The target is a YlxP-like protein from Chloroflexota. Its site combines strands and nearby loops with a helical surface carrying several acidic side chains.

Target sequence: MTVGLLSLHILIPGCRSLKEKRSRIKPLIARLRKEFNVSVAEMDYQDTWQEALLMVATVSNHQDHSQRSLQAVTDWIERCWPDVTIVNDTYEFL

The starting binder is a nanobody: QVQLVESGGGLVQAGGSLRLSCTASGRTSSIKRMAWFRQAPGKEREFLATVDWDDGSTYYMDSVKGRFTISRDKGKNTVYLQMDSLKPEDTAVYYCTARLYYSRQRNYWGQGTQVTVSS

Predicted structure:
């Protein structure tokens, strides 16, 4: 049994207010939950318009399966959600 | 795998300039973008600037926009950070990062280079 954690440090280019940031990030979070059946939360930079730290969590029987599932999240964002830019992703398995 | 080596750090007086370089080696054909971060003593690591490896487009955090310039030389697999009008608060360890297209490990980090700005 493995808990997989993905930390995503993302940029929100051209974002000029906290209200705009929320409008850009809320749909992304909702879509990740639906598409990948994962838990997602914003963990840092809540007061900064241009960046966010998202944490994505999943549970699996095997670490390799958990890692591939989380990498699919990262790949999907980069292919399908060009409004944000990923500058760092970190994977942990508990 | 990609290895990153930063250079160009050092001691400089306030108002001065430094140019950092970071050269990638190994599986460099898969580089998607490169970036610079820094971490000052007692502070959280902060993102500074990034450059897309294919089209050269750049993005800067407001804290450094206008003073720092990121650029790349694809032929040398090197990213640069030109730092002008340096202030004592720019004192930090500066880290180069690379993000790859097709890798189990997507992000790679250099060991860092120290920049110290004295008044």
């Amino acid at each position: 049994m493995t808990v997989g954690l993905l930390s995503l440090h993302i940029l929100i280019p051209g974002c000029r207010s906290l209200k705009e940031k929320r409008s850009r990030i809320k749909p992304l979070i909702a879509r990740l939950r639906k598409e990948f059946n994962v838990s997602v939360a914003e963990m840092d930079y809540q007061d900064t318009w241009q960046e966010a730290l998202l944490m994505v969590a999943t549970v699996s029987n095997h670490q390799d399966h958990s890692q591939r599932s989380l990498q699919a999240v990262t790949d999907w964002i980069e292919r399908c959600w060009p409004d944000v830019t990923i500058v760092n992703d970190t994977y942990e398995f508990l | 795998q990609v290895q990153l080596v930063e250079s160009g750090g050092g001691l400089v007086q306030a108002g001065g300039s430094l140019r950092l370089s970071c050269t990638a080696s190994g599986r460099t054909s898969s580089i998607k973008r490169m970036a610079w971060f820094r971490q000052a003593p007692g502070k959280e690591r902060e993102f500074l600037a990034t450059v897309d490896w294919d089209d050269g487009s750049t993005y800067y955090m407001d804290s450094v926009k206008g003073r720092f310039t990121i650029s790349r030389d694809k032929g040398k697999n090197t990213v640069y950070l030109q730092m002008d009008s340096l202030k004592p608060e720019d004192t930090a360890v500066y880290y180069c990062t690379a993000r790859l297209y097709y890798s189990r490990q997507r992000n790679y980090w250099g060991q860092g280079t120290q920049v110290t700005v004295s008044s």

Numbering runs sequentially along each chain, and every edit is on the binder. All structures and binding outcomes here are computed, not measured.

## Mutant 1: R99->S

R99->S is predicted to impair binding severely compared with the starting design. This CDR3 arginine forms salt bridges with target E78 and D89 and rests against target I86. Serine has neither the charge nor the reach, which may explain why the mutant has no reliable placement.

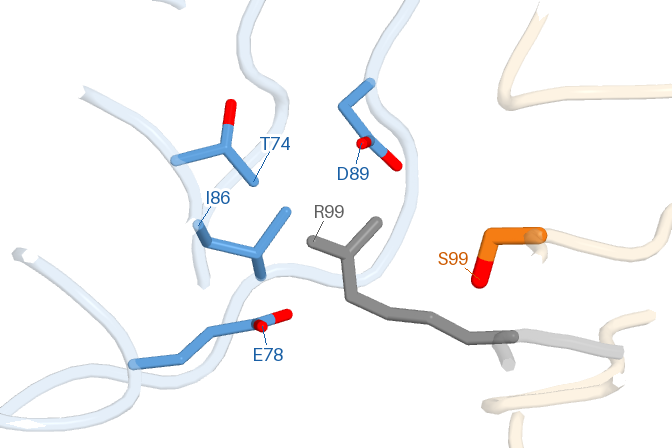
R99->S near target T74, E78, I86 and D89, with the old side chain gray, the new one orange and target residues blue. Only one of the repeated predictions is pictured each time, with dashes for its possible hydrogen bonds; the description keeps to bonds found in a majority of the models.

## Mutant 2: Y59->D

With Y59->D, predicted affinity increases greatly, making this the best design so far. The CDR2 tyrosine lies against target L11, P13 and Q50, hydrogen bonding to the last, while aspartate only grazes target L11, P13 and T85.

Binder D62 gains a salt bridge to target R16 and a hydrogen bond to target Q50, while binder K32 trades its bridge to target E78 for simple contact. The smaller residue may let the neighboring framework settle more favorably.

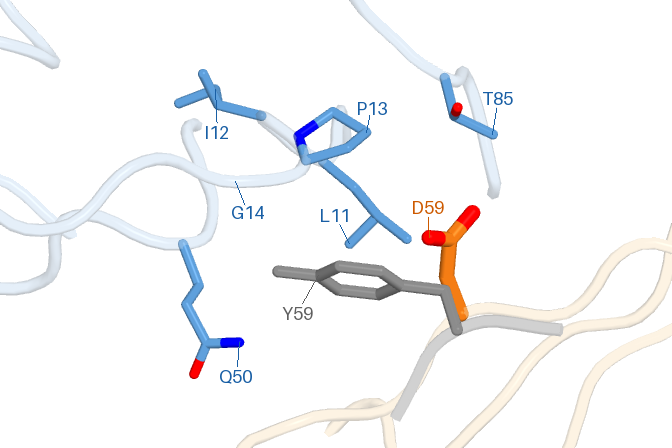
Y59->D beside target L11, I12, P13, G14, Q50 and T85.

## Mutant 3: T58->P

T58->P scores below the best design so far. Neither residue at this CDR2 position keeps contact with the target, but binder D62 loses its bridge to target R16, and binder K65 no longer sits near that like charge. Proline may distort the local backbone.

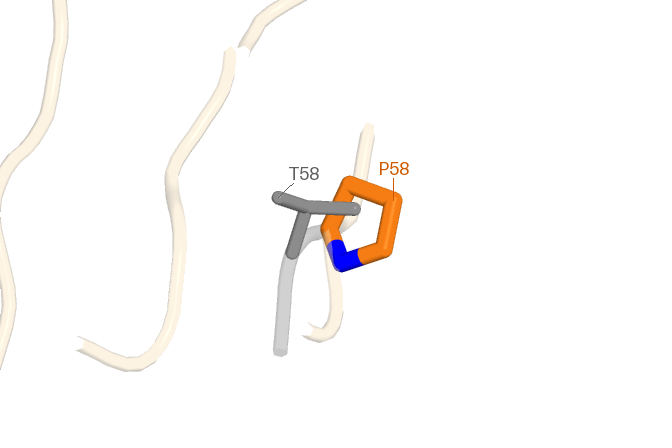
T58->P, with no target residue close enough to draw.

## Mutant 4: R106->L

The predicted effect of R106->L is strongly negative. The CDR3 arginine touches target Q71 and pairs with target D75, whereas the mutant cannot be placed with confidence. The cost could come from losing arginine, from putting a hydrophobic group among polar residues, or both.

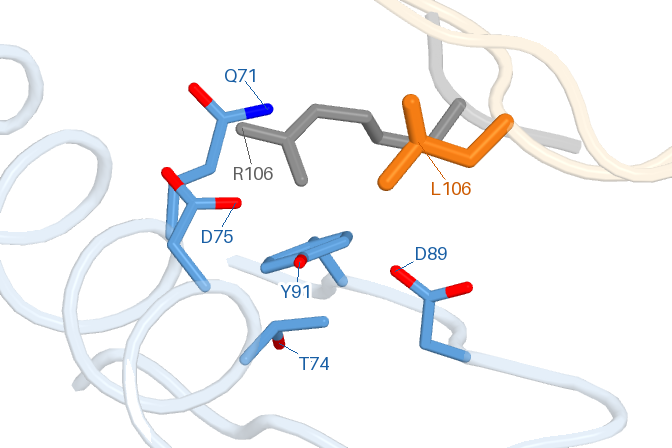
R106->L among target Q71, T74, D75, D89 and Y91.

## Mutant 5: K32->F

K32->F is predicted to destabilize the complex substantially. Both side chains at this CDR1 position touch target E78, but an aromatic ring is probably a poor partner for a carboxylate. Farther away, binder Y60 and M61 lose contacts with target Q50, and binder D62 loses its bridge to target R16.

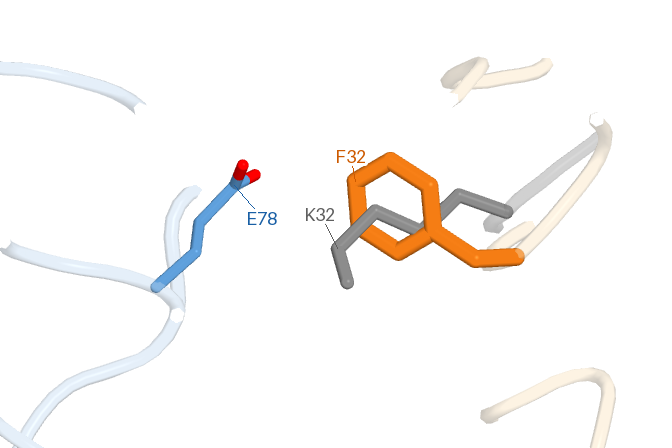
K32->F next to target E78.

## Mutant 6: K32->R

K32->R is predicted to improve binding, and it joins Y59->D in the best design so far. Where lysine merely touches target E78, arginine forms a salt bridge, plausibly helped by its longer reach. Binder R33 also gains contact with target V87. Target R16 loses both its bridge to binder D62 and its closeness to binder K65, so that bridge appears dispensable.

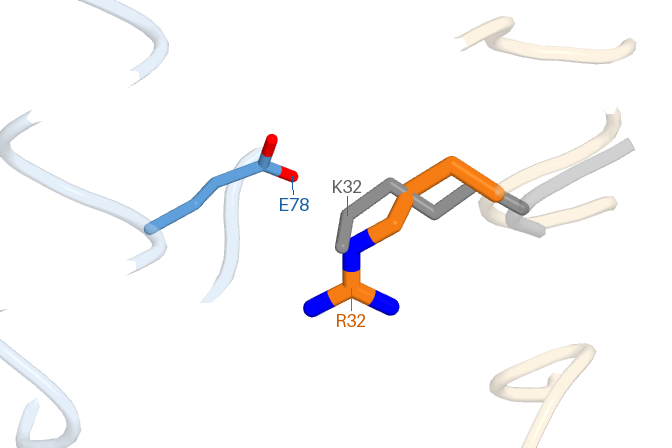
K32->R next to target E78.

## Mutant 7: R106->L

R106->L, now in the design carrying R32, again decreases predicted affinity sharply. Here the arginine lies against target Q71 and Y91 and bridges to target D75. With leucine, the binding arrangement is once more uncertain.

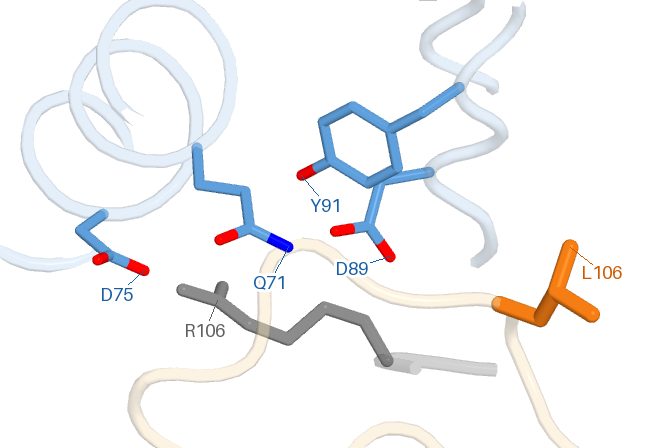
R106->L laid onto the earlier design's pose, with target Q71, D75, D89 and Y91.

## Mutant 8: S103->R

S103->R scores far below the best design so far. This CDR3 serine hydrogen bonds to target Q71 through its backbone, which arginine could also do in principle, yet no dependable pose emerges. The contacts do not explain this, though a bulky residue might reshape the loop.

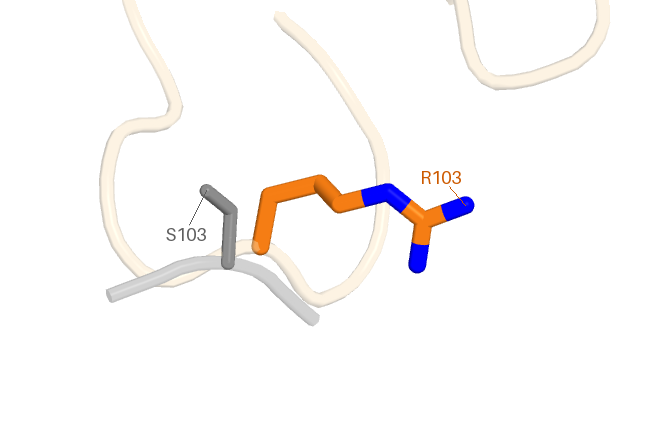
S103->R, with no target residue near enough to show.

## Mutant 9: R104->T

R104->T has a negative predicted effect. Threonine keeps this CDR3 position's backbone hydrogen bonds to target Q67 and Q71, but loses the salt bridge to target D64 and the packing against Q67. The side chain therefore seems to contribute beyond the backbone.

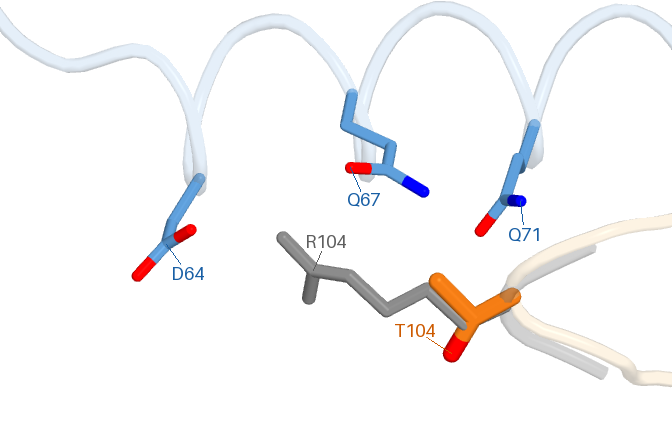
R104->T with target D64, Q67 and Q71.

## Mutant 10: R106->E

R106->E is predicted to impair binding heavily. It puts a negative charge where arginine pairs with target D75, and the mutant has no trustworthy placement. Repulsion from this acidic patch is a likely contributor.

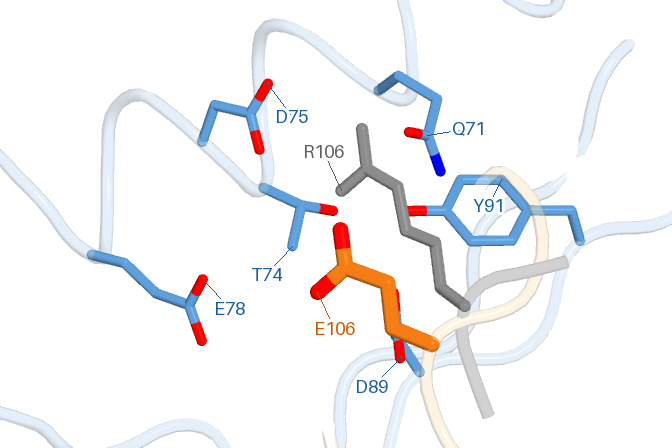
R106->E among target Q71, T74, D75, E78, D89 and Y91.

## Mutant 11: R33->G

Predicted affinity decreases steeply with R33->G. This CDR1 arginine rests on target T85 and V87 without a salt bridge, a reminder that arginine also supplies packing surface. Glycine removes that surface and may loosen the loop, and the modelled pose becomes unreliable.

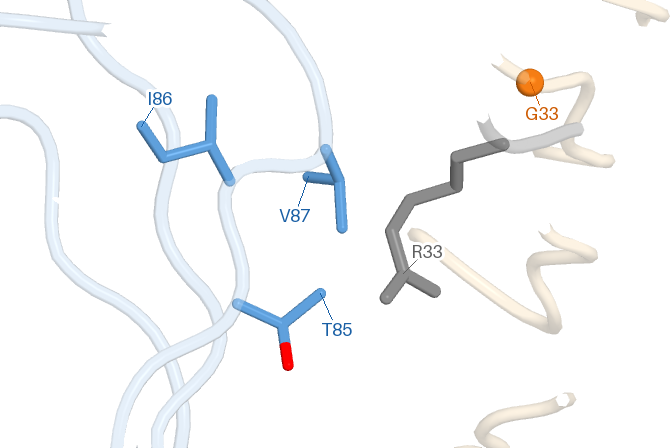
R33->G beside target T85, I86 and V87.

## Mutant 12: R106->Q

R106->Q is predicted to destabilize the complex greatly. Glutamine cannot reproduce the salt bridge to target D75, and no convincing arrangement is found. A long, polar side chain is apparently not enough here.

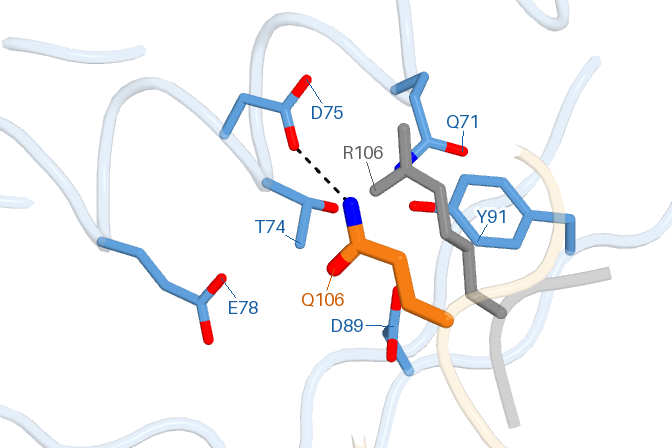
R106->Q among target Q71, T74, D75, E78, D89 and Y91.

## Mutant 13: N107->H

For N107->H, the predicted effect is large and negative. The CDR3 asparagine nestles against target N88 and D89, hydrogen bonding to both the backbone and side chain of D89. Histidine touches and bonds to N88 alone, and binder R33 loses contact with target V87. The ring probably cannot match the amide's geometry.

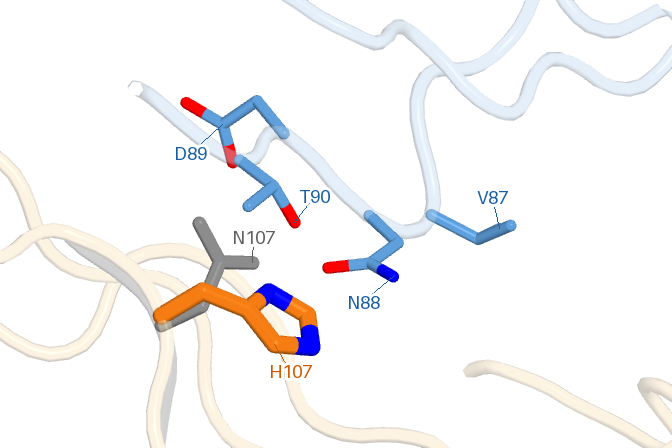
N107->H with target V87, N88, D89 and T90.

## Mutant 14: R104->G

R104->G scores far below the best design so far. Only the backbone hydrogen bond to target Q71 survives, while contacts with target D64 and Q67 disappear. Threonine keeps both backbone bonds and costs less, suggesting that glycine's flexibility adds to the penalty of losing arginine.

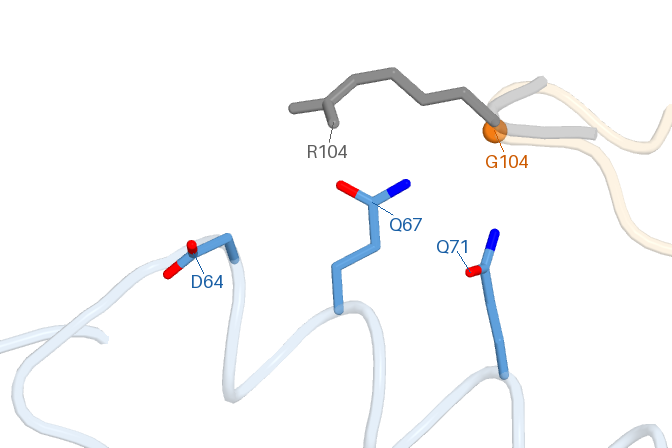
R104->G with target D64, Q67 and Q71.

## Mutant 15: R99->E

R99->E brings a large decrease in predicted affinity. Arginine bridges target E78 and D89, hydrogen bonds to the backbone of target I86 and lies against I86 and V87. Glutamate would presumably repel both acids, and it gives no reliable pose. Together with the serine result, this points to a need for a long, positive side chain.

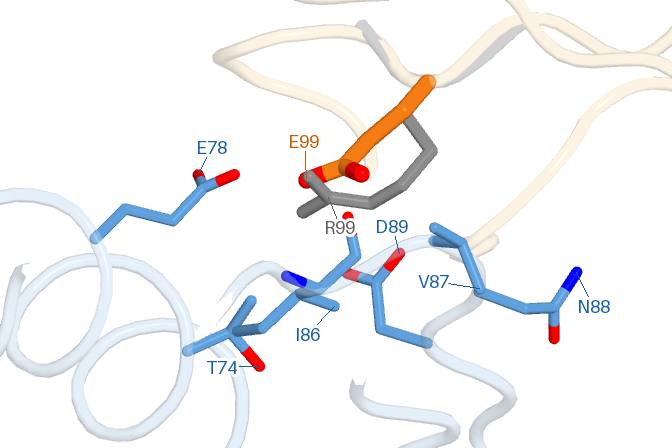
R99->E laid onto the earlier design's pose, with target T74, E78, I86, V87, N88 and D89.

## Mutant 16: R106->G

R106->G leaves predicted affinity about unchanged and is not carried forward. Glycine gives up the bridge to target D75 and only brushes target D89 and Y91. Binder F37 gains contact with target V87 as binder R33 loses it. Binder N107 gains a hydrogen bond to that valine's backbone while losing its packing and side-chain bond with target D89.

The D75 bridge thus appears replaceable. Glycine may permit a compensating adjustment that leucine, glutamate and glutamine do not.

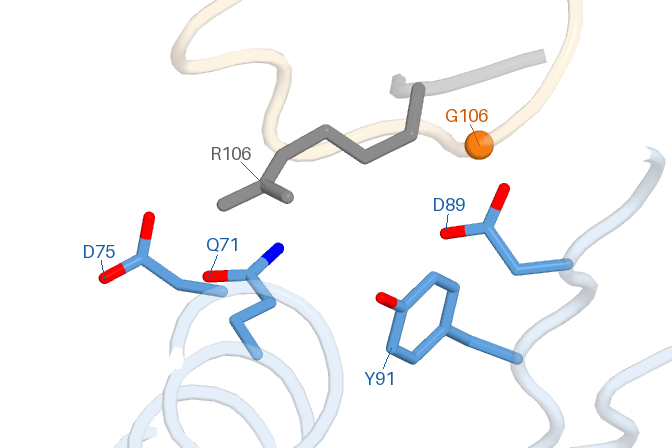
R106->G near target Q71, D75, D89 and Y91.

## Mutant 17: R32->N

R32->N is predicted to impair binding. The salt bridge to target E78 becomes a hydrogen bond, and binder R99 loses its bond to the backbone of target I86. A short, neutral amide seems a weaker partner for this acid than arginine.

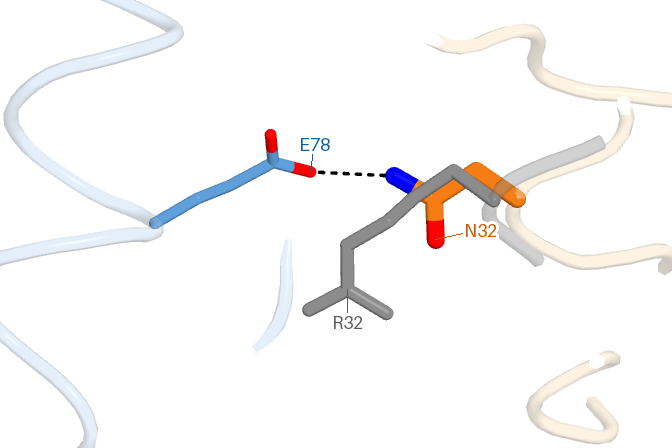
R32->N next to target E78.

## The overall best design

The best design carries K32->R + Y59->D. It scores far above the start, with a confidently modelled interface.

Final sequence: QVQLVESGGGLVQAGGSLRLSCTASGRTSSIRRMAWFRQAPGKEREFLATVDWDDGSTDYMDSVKGRFTISRDKGKNTVYLQMDSLKPEDTAVYYCTARLYYSRQRNYWGQGTQVTVSS

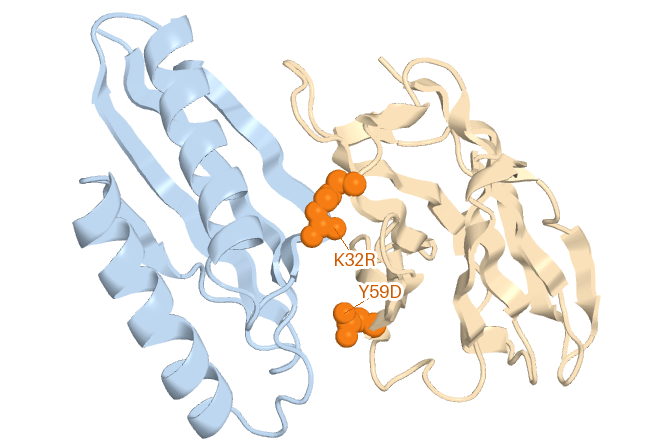
The whole final complex, with the target pale blue, the binder pale orange and the side chains from K32->R + Y59->D as orange spheres.

## What this target wants

The predictions favor arginines aimed at specific acids: binder R99 between target E78 and D89, binder R32 at target E78, and binder R104 at target D64. At binder position 106, arginine facing target D75 and glycine fare similarly, while leucine, glutamine and glutamate fare far worse.

Along the target's strands, they favor packing from binder R33 and a compact amide at binder position 107. In the model, binder F37, F47 and T50 cover target H9, L11 and V87, and binder residues 60 to 62 hold target Q50, though no edit tests these directly. Nearby, aspartate is preferred to tyrosine at binder position 59, despite touching the target less.

On the binder, the predictions argue against glycine at 33 or 104, phenylalanine at 32, proline at 58 and arginine at 103. Even on this acidic surface, positive charge appears to help only where it fits.